# An antibody at a glutamate-rich site on a heme-binding protein

One glutamate, on a helix of a heme-binding protein from a Synergistaceae bacterium, was surrounded by three tyrosines and a serine from the antibody Fv that began this run. All structures and binding effects described here came from prediction, not from experiments.

Target sequence: MALNLKKAESILKKAVLKSEELNLNVAIAIFDSENDLVLFQKMDNTPDLCVKLSQAKALTALKLMNDTDKFSYLVTKNTGILSGIRYEGSISLIGGGKIILENGLAVGALGISGGTEEQDVEVAAFAISDCV

Starting Fv: VH: DVQLQESGPSLVKPSQTLSLTCSVTGDSITSASWSWIRKFPGNRLEYMGYVTSSGSTPYNPSLKSRISITRDTSKNQYYLDLNSVTTEDTATYYCANYYRGYWGQGTLVTVSA VL: DIVLTQSPATLSVTPGNSVSLSCRASQSVSSSLHWYQQKSHESPRLLIKYASQRASGIPSRFRGRGRGTRFRLSINSVETEDFGMYFCQQSLLFPYTFGGGTKLEIK

Numbering is sequential along each chain. Antibody residues are marked VH or VL, and unmarked residues belong to the target.

That glutamate, Glu21, accepted hydrogen bonds from VH Tyr50, VH Tyr98 and VL Tyr96. Nearby, Glu122 bonded to VL Ser32, VL Tyr50 and VL Ser91, while Leu17, Leu22 and Phe126 offered nonpolar surface. Each variant was built on, and compared with, the best design so far: the incumbent.

## VH S33Q, VL S30G and VL L92F

With VH S33Q, VL S30G and VL L92F, the modelled interface deteriorated sharply. No reliable complex emerged, so the cause is uncertain. In CDR-H1, VH Ser33 had bonded to the backbone of Glu20 and Glu21, where glutamine may have been too long. VL Leu92 had rested on Glu122 and Ala125, while VL Ser30 only grazed the target.

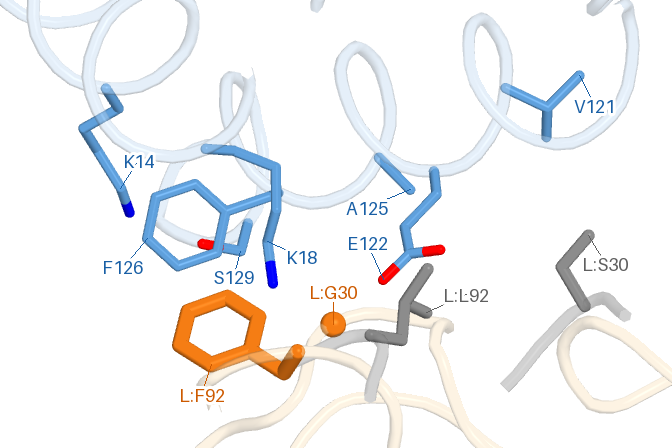
VL L92F and S30G with Val121, Glu122 and Ala125, showing old side chains in gray, new ones in orange and target residues in blue. These views use one predicted model apiece and draw its polar contacts as dashes; the text goes by what most predictions agree on, which may be fewer bonds.

## VH S54D and VL Y50F

VH S54D with VL Y50F was strongly disfavored by the calculation, again without a dependable pose. VH Ser54 had bonded to Glu20, which aspartate would probably repel. In CDR-L2, phenylalanine lacked the hydroxyl that had linked VL Tyr50 to Glu122.

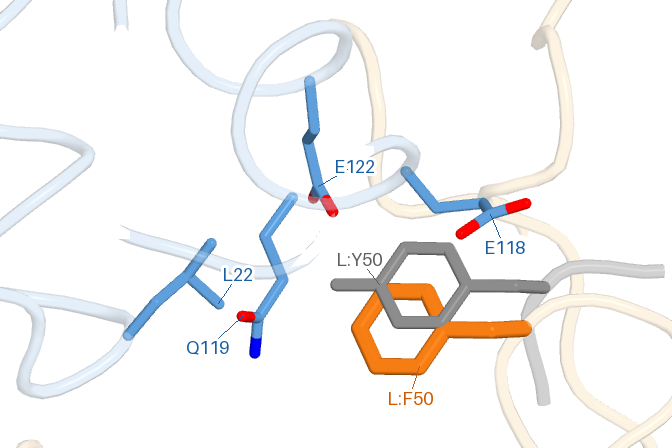
VL Y50F with Glu118, Gln119 and Glu122.

## VH A32D, Y50M and Y99P

Combining VH A32D, Y50M and Y99P gave a better predicted binder and a new incumbent. VH Asp32 touched Asn23, where alanine had made no lasting contact. VH Met50 lay against Glu21 without tyrosine's hydrogen bond, and VH Pro99 preserved CDR-H3's contact with Leu22. Proline may have stiffened that loop, but no mutation could be credited individually.

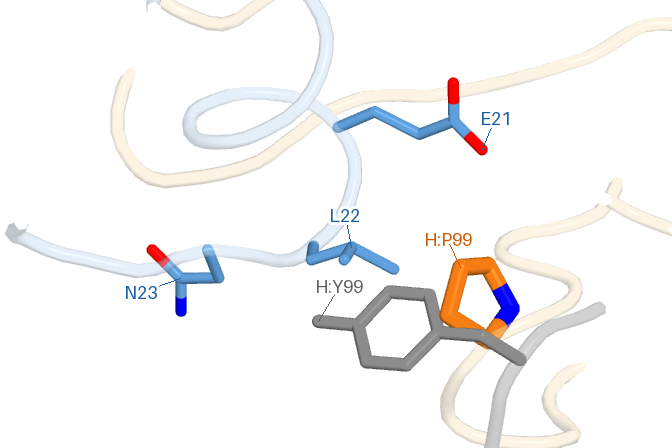
VH Y99P with Glu21, Leu22 and Asn23.

## VH T52V and P58L

VH T52V and P58L improved the modelled interface, and both were carried forward. In CDR-H2, valine traded threonine's hydrogen bond to Glu20 for packing against Leu17, Glu20 and Glu21. Leucine spanned Leu17 and Phe126, whereas proline had reached only Leu17. Better coverage of this nonpolar patch plausibly explained the gain.

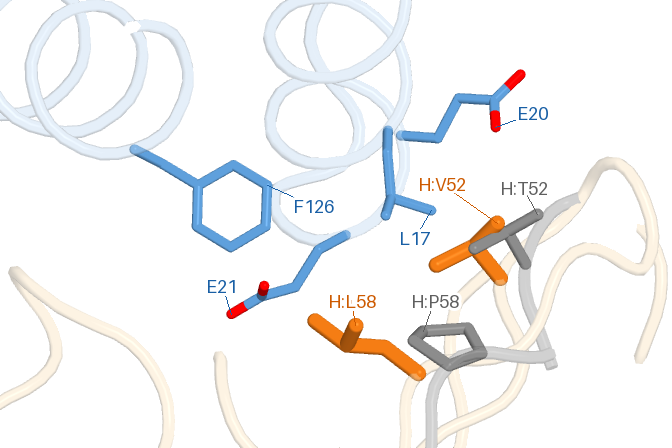
VH T52V and P58L with Leu17, Glu20, Glu21 and Phe126.

## VH L58E and VL F94E

VH L58E plus VL F94E made a poorer predicted binder. VH Glu58 lost contact with Phe126 and brought negative charge close to Glu21. VL Glu94 still touched Phe126, but a carboxylate was presumably a worse partner than an aromatic ring.

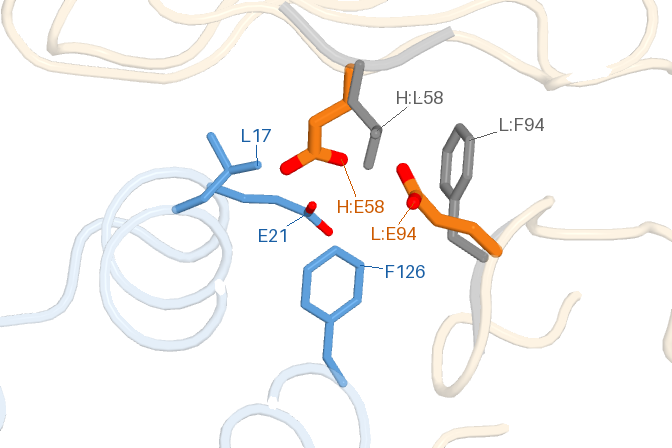
VH L58E and VL F94E with Leu17, Glu21 and Phe126.

## VH D32E and VL S32V

The calculation heavily disfavored VH D32E with VL S32V. VH Glu32 gained a hydrogen bond to Asn23, which aspartate only brushed in the incumbent. VL Val32 remained against Glu122 but could not supply serine's hydrogen bond, making it the likelier liability.

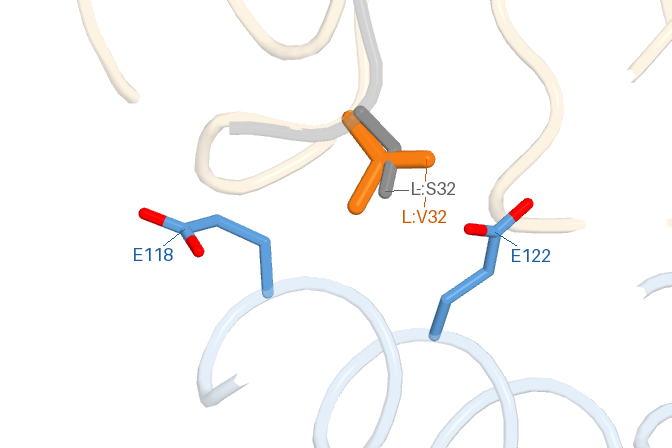
VL S32V with Glu118 and Glu122.

## VH M50Y and V52T

The reversions VH M50Y and V52T left predicted binding about level, so the incumbent stayed. Tyrosine regained its bond to Glu21 and touched Leu17. Threonine regained its bond to Glu20 but gave up valine's packing on Leu17 and Glu21. The gains and losses apparently balanced.

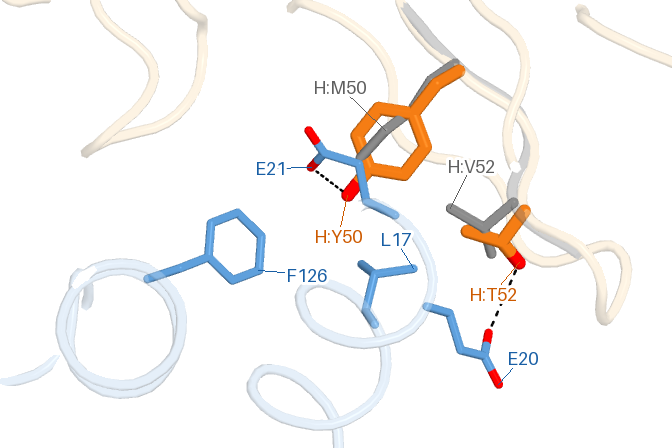
VH M50Y and V52T with Leu17, Glu20, Glu21 and Phe126.

## VH V52S and VL L92F

VH V52S together with VL L92F produced a much poorer predicted binder. Serine merely grazed Leu17, where valine had packed against three residues. In CDR-L3, phenylalanine kept contact with Glu122 but lost Ala125. The antibody shifted, and VH Ser33 and VH Met50 came away from Glu21.

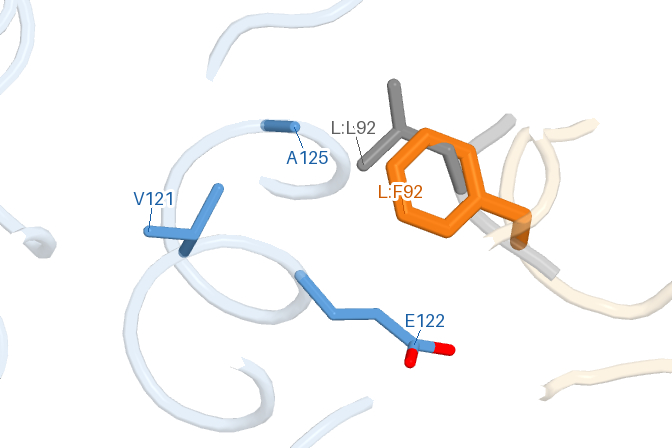
VL L92F with Val121, Glu122 and Ala125.

## VH S56A, VL S31D and VL S32T

Under VH S56A, VL S31D and VL S32T, the modelled interface deteriorated badly, leaving no trustworthy pose. VH Ser56 had scarcely touched Leu17. VL Ser31 had sat near Glu118, an unpromising neighbor for aspartate. Threonine retained a hydroxyl at VL 32, although its extra methyl might have crowded Glu122.

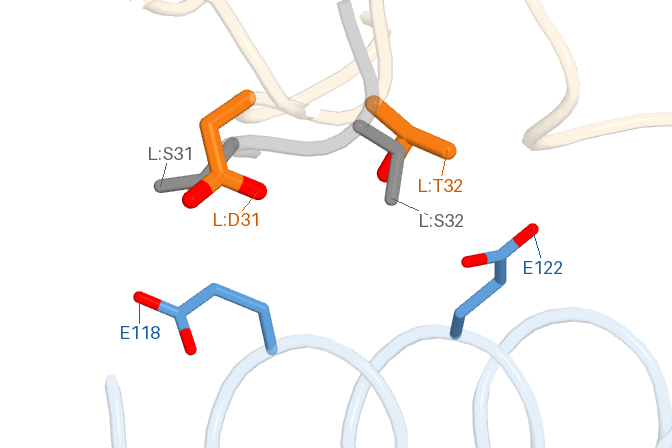
VL S31D and S32T with Glu118 and Glu122.

## VH L58V and VL Y96R

VH L58V with VL Y96R was disfavored by the calculation. The shorter valine lost leucine's packing on Leu17 and Phe126. VL Tyr96 had bonded to both Lys18 and Glu21, whereas arginine formed a salt bridge with Glu21 but put positive charge beside Lys18. A neutral hydroxyl probably suited this mixed pair better.

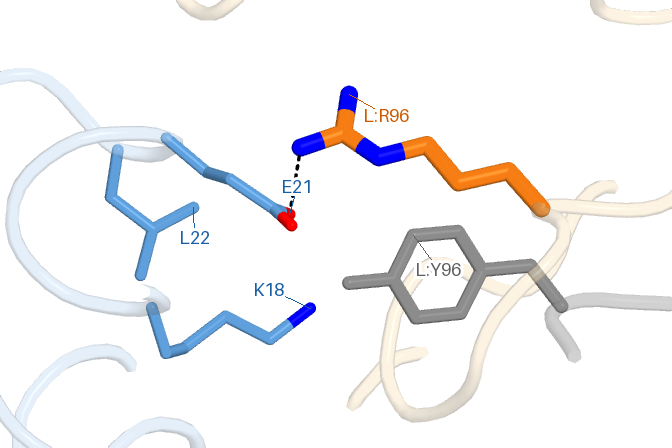
VL Y96R with Lys18, Glu21 and Leu22.

## VH V52D, VL S30D and VL Y50K

VH V52D, VL S30D and VL Y50K yielded a far poorer predicted binder whose placement was uncertain. The aspartates replaced residues near acids: VH 52 beside Glu20 and Glu21, and VL 30 near Asp69. Lysine offered a complementary charge but removed the ring that had covered Glu118, Gln119 and Glu122.

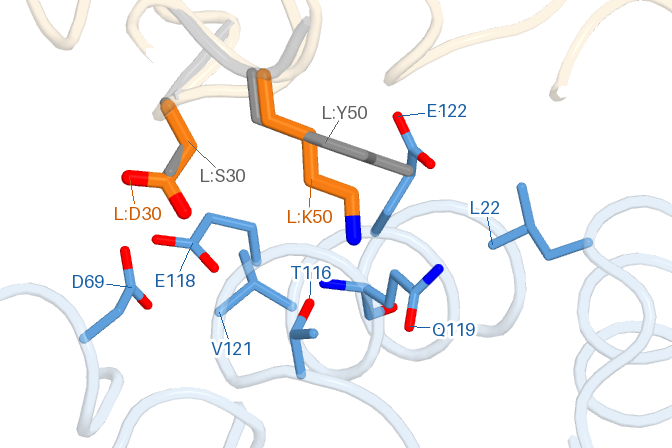
VL Y50K and S30D, with the variant laid onto the earlier design's pose, near Asp69, Glu118, Gln119 and Glu122.

## VH S56R and VL S32G

Pairing VH S56R with VL S32G made the modelled interface deteriorate markedly. Arginine packed against Leu17, which serine had only skimmed. Glycine lost both the hydrogen bond and the packing with Glu122, again suggesting that VL Ser32 mattered.

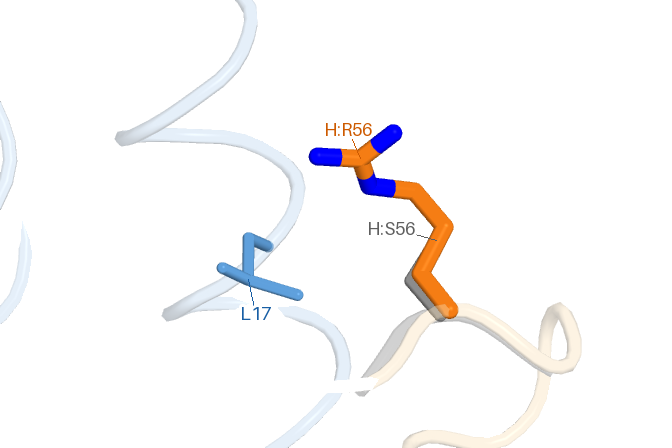
VH S56R with Leu17.

## VH M50Q and VL L92Y

VH M50Q and VL L92Y were favored by the calculation, and this variant became the incumbent. Glutamine kept methionine's packing on Glu21 and added a hydrogen bond. Tyrosine gave up leucine's contact with Glu122, stayed on Ala125 and bonded to Lys98 on a target strand. Either new bond, or both, could have helped.

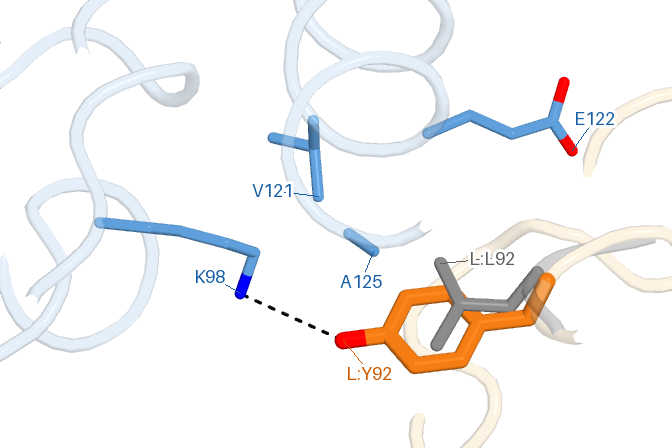
VL L92Y with Lys98, Val121, Glu122 and Ala125.

## VH V52S and VL Y96L

With VH V52S and VL Y96L, the design became a much poorer predicted binder. Serine lost valine's packing on Glu20 and Glu21, and leucine lost tyrosine's bonds to Lys18 and Glu21. As in the earlier V52S variant, the pose moved and VH Ser33 left Glu21, hinting that bulk at VH 52 helped seat the antibody.

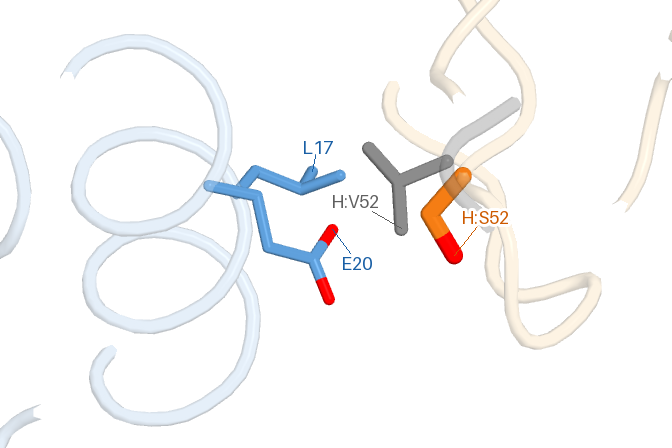
VH V52S with Leu17 and Glu20, with the old binder laid onto the new pose.

## VH Q50Y, VL S30G and VL Y92F

The calculation strongly disfavored VH Q50Y, VL S30G and VL Y92F together. VH Tyr50 still bonded to Glu21, and VL Gly30 lost only glancing contacts. VL Phe92 stayed on Ala125 but could not bond to Lys98. That loss may have contributed, though the contacts did not fully explain so large a drop.

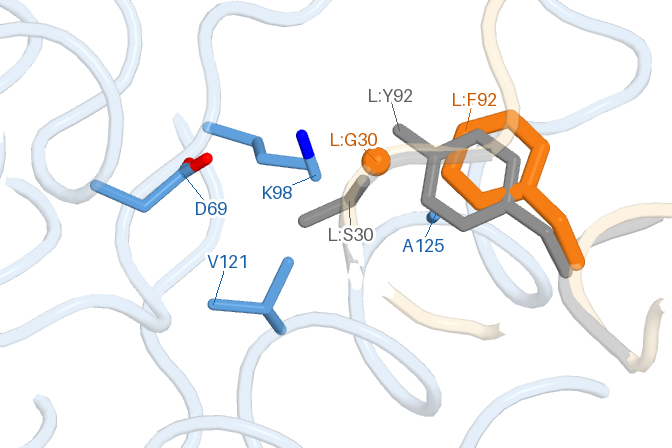
VL Y92F and S30G with Asp69, Lys98, Val121 and Ala125.

## What the target wants

The best design carried VH A32D, Y50Q, T52V, P58L and Y99P, plus VL L92Y. It was a far better predicted binder than the start, with a confidently modelled interface.

Final Fv: VH: DVQLQESGPSLVKPSQTLSLTCSVTGDSITSDSWSWIRKFPGNRLEYMGQVVSSGSTLYNPSLKSRISITRDTSKNQYYLDLNSVTTEDTATYYCANYPRGYWGQGTLVTVSA VL: DIVLTQSPATLSVTPGNSVSLSCRASQSVSSSLHWYQQKSHESPRLLIKYASQRASGIPSRFRGRGRGTRFRLSINSVETEDFGMYFCQQSYLFPYTFGGGTKLEIK

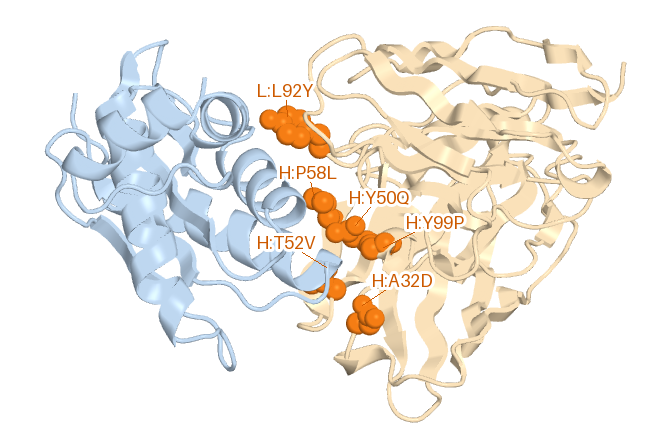
The final complex, with the target in pale blue, the antibody in pale orange and side chains that differ from the start as orange spheres.

The predictions favored neutral hydrogen-bond donors around the glutamates. VH Ser33, VH Gln50, VH Tyr98 and VL Tyr96 held Glu21, with VL Tyr96 also serving Lys18. VH Ser54 met Glu20, while VL Ser32, VL Tyr50 and VL Ser91 held Glu122. VH 50 was more forgiving, accommodating methionine or tyrosine in some combinations.

Around these bonds, the calculation favored nonpolar packing: valine at VH 52, though threonine was tolerated alongside VH Tyr50, leucine at VH 58 across Leu17 and Phe126, VH Pro99 on Leu22, and VL Phe94 on Phe126. At VL 92, it favored a tyrosine reaching Lys98.

Because mutations always came in groups, the warnings are inferences. The predictions argued against new acids near Glu20, Glu21 or Glu118, serine at VH 52, phenylalanine at VL 92, and replacing VL Ser32, VL Tyr50 or VL Tyr96, even with a positive charge in place of either tyrosine.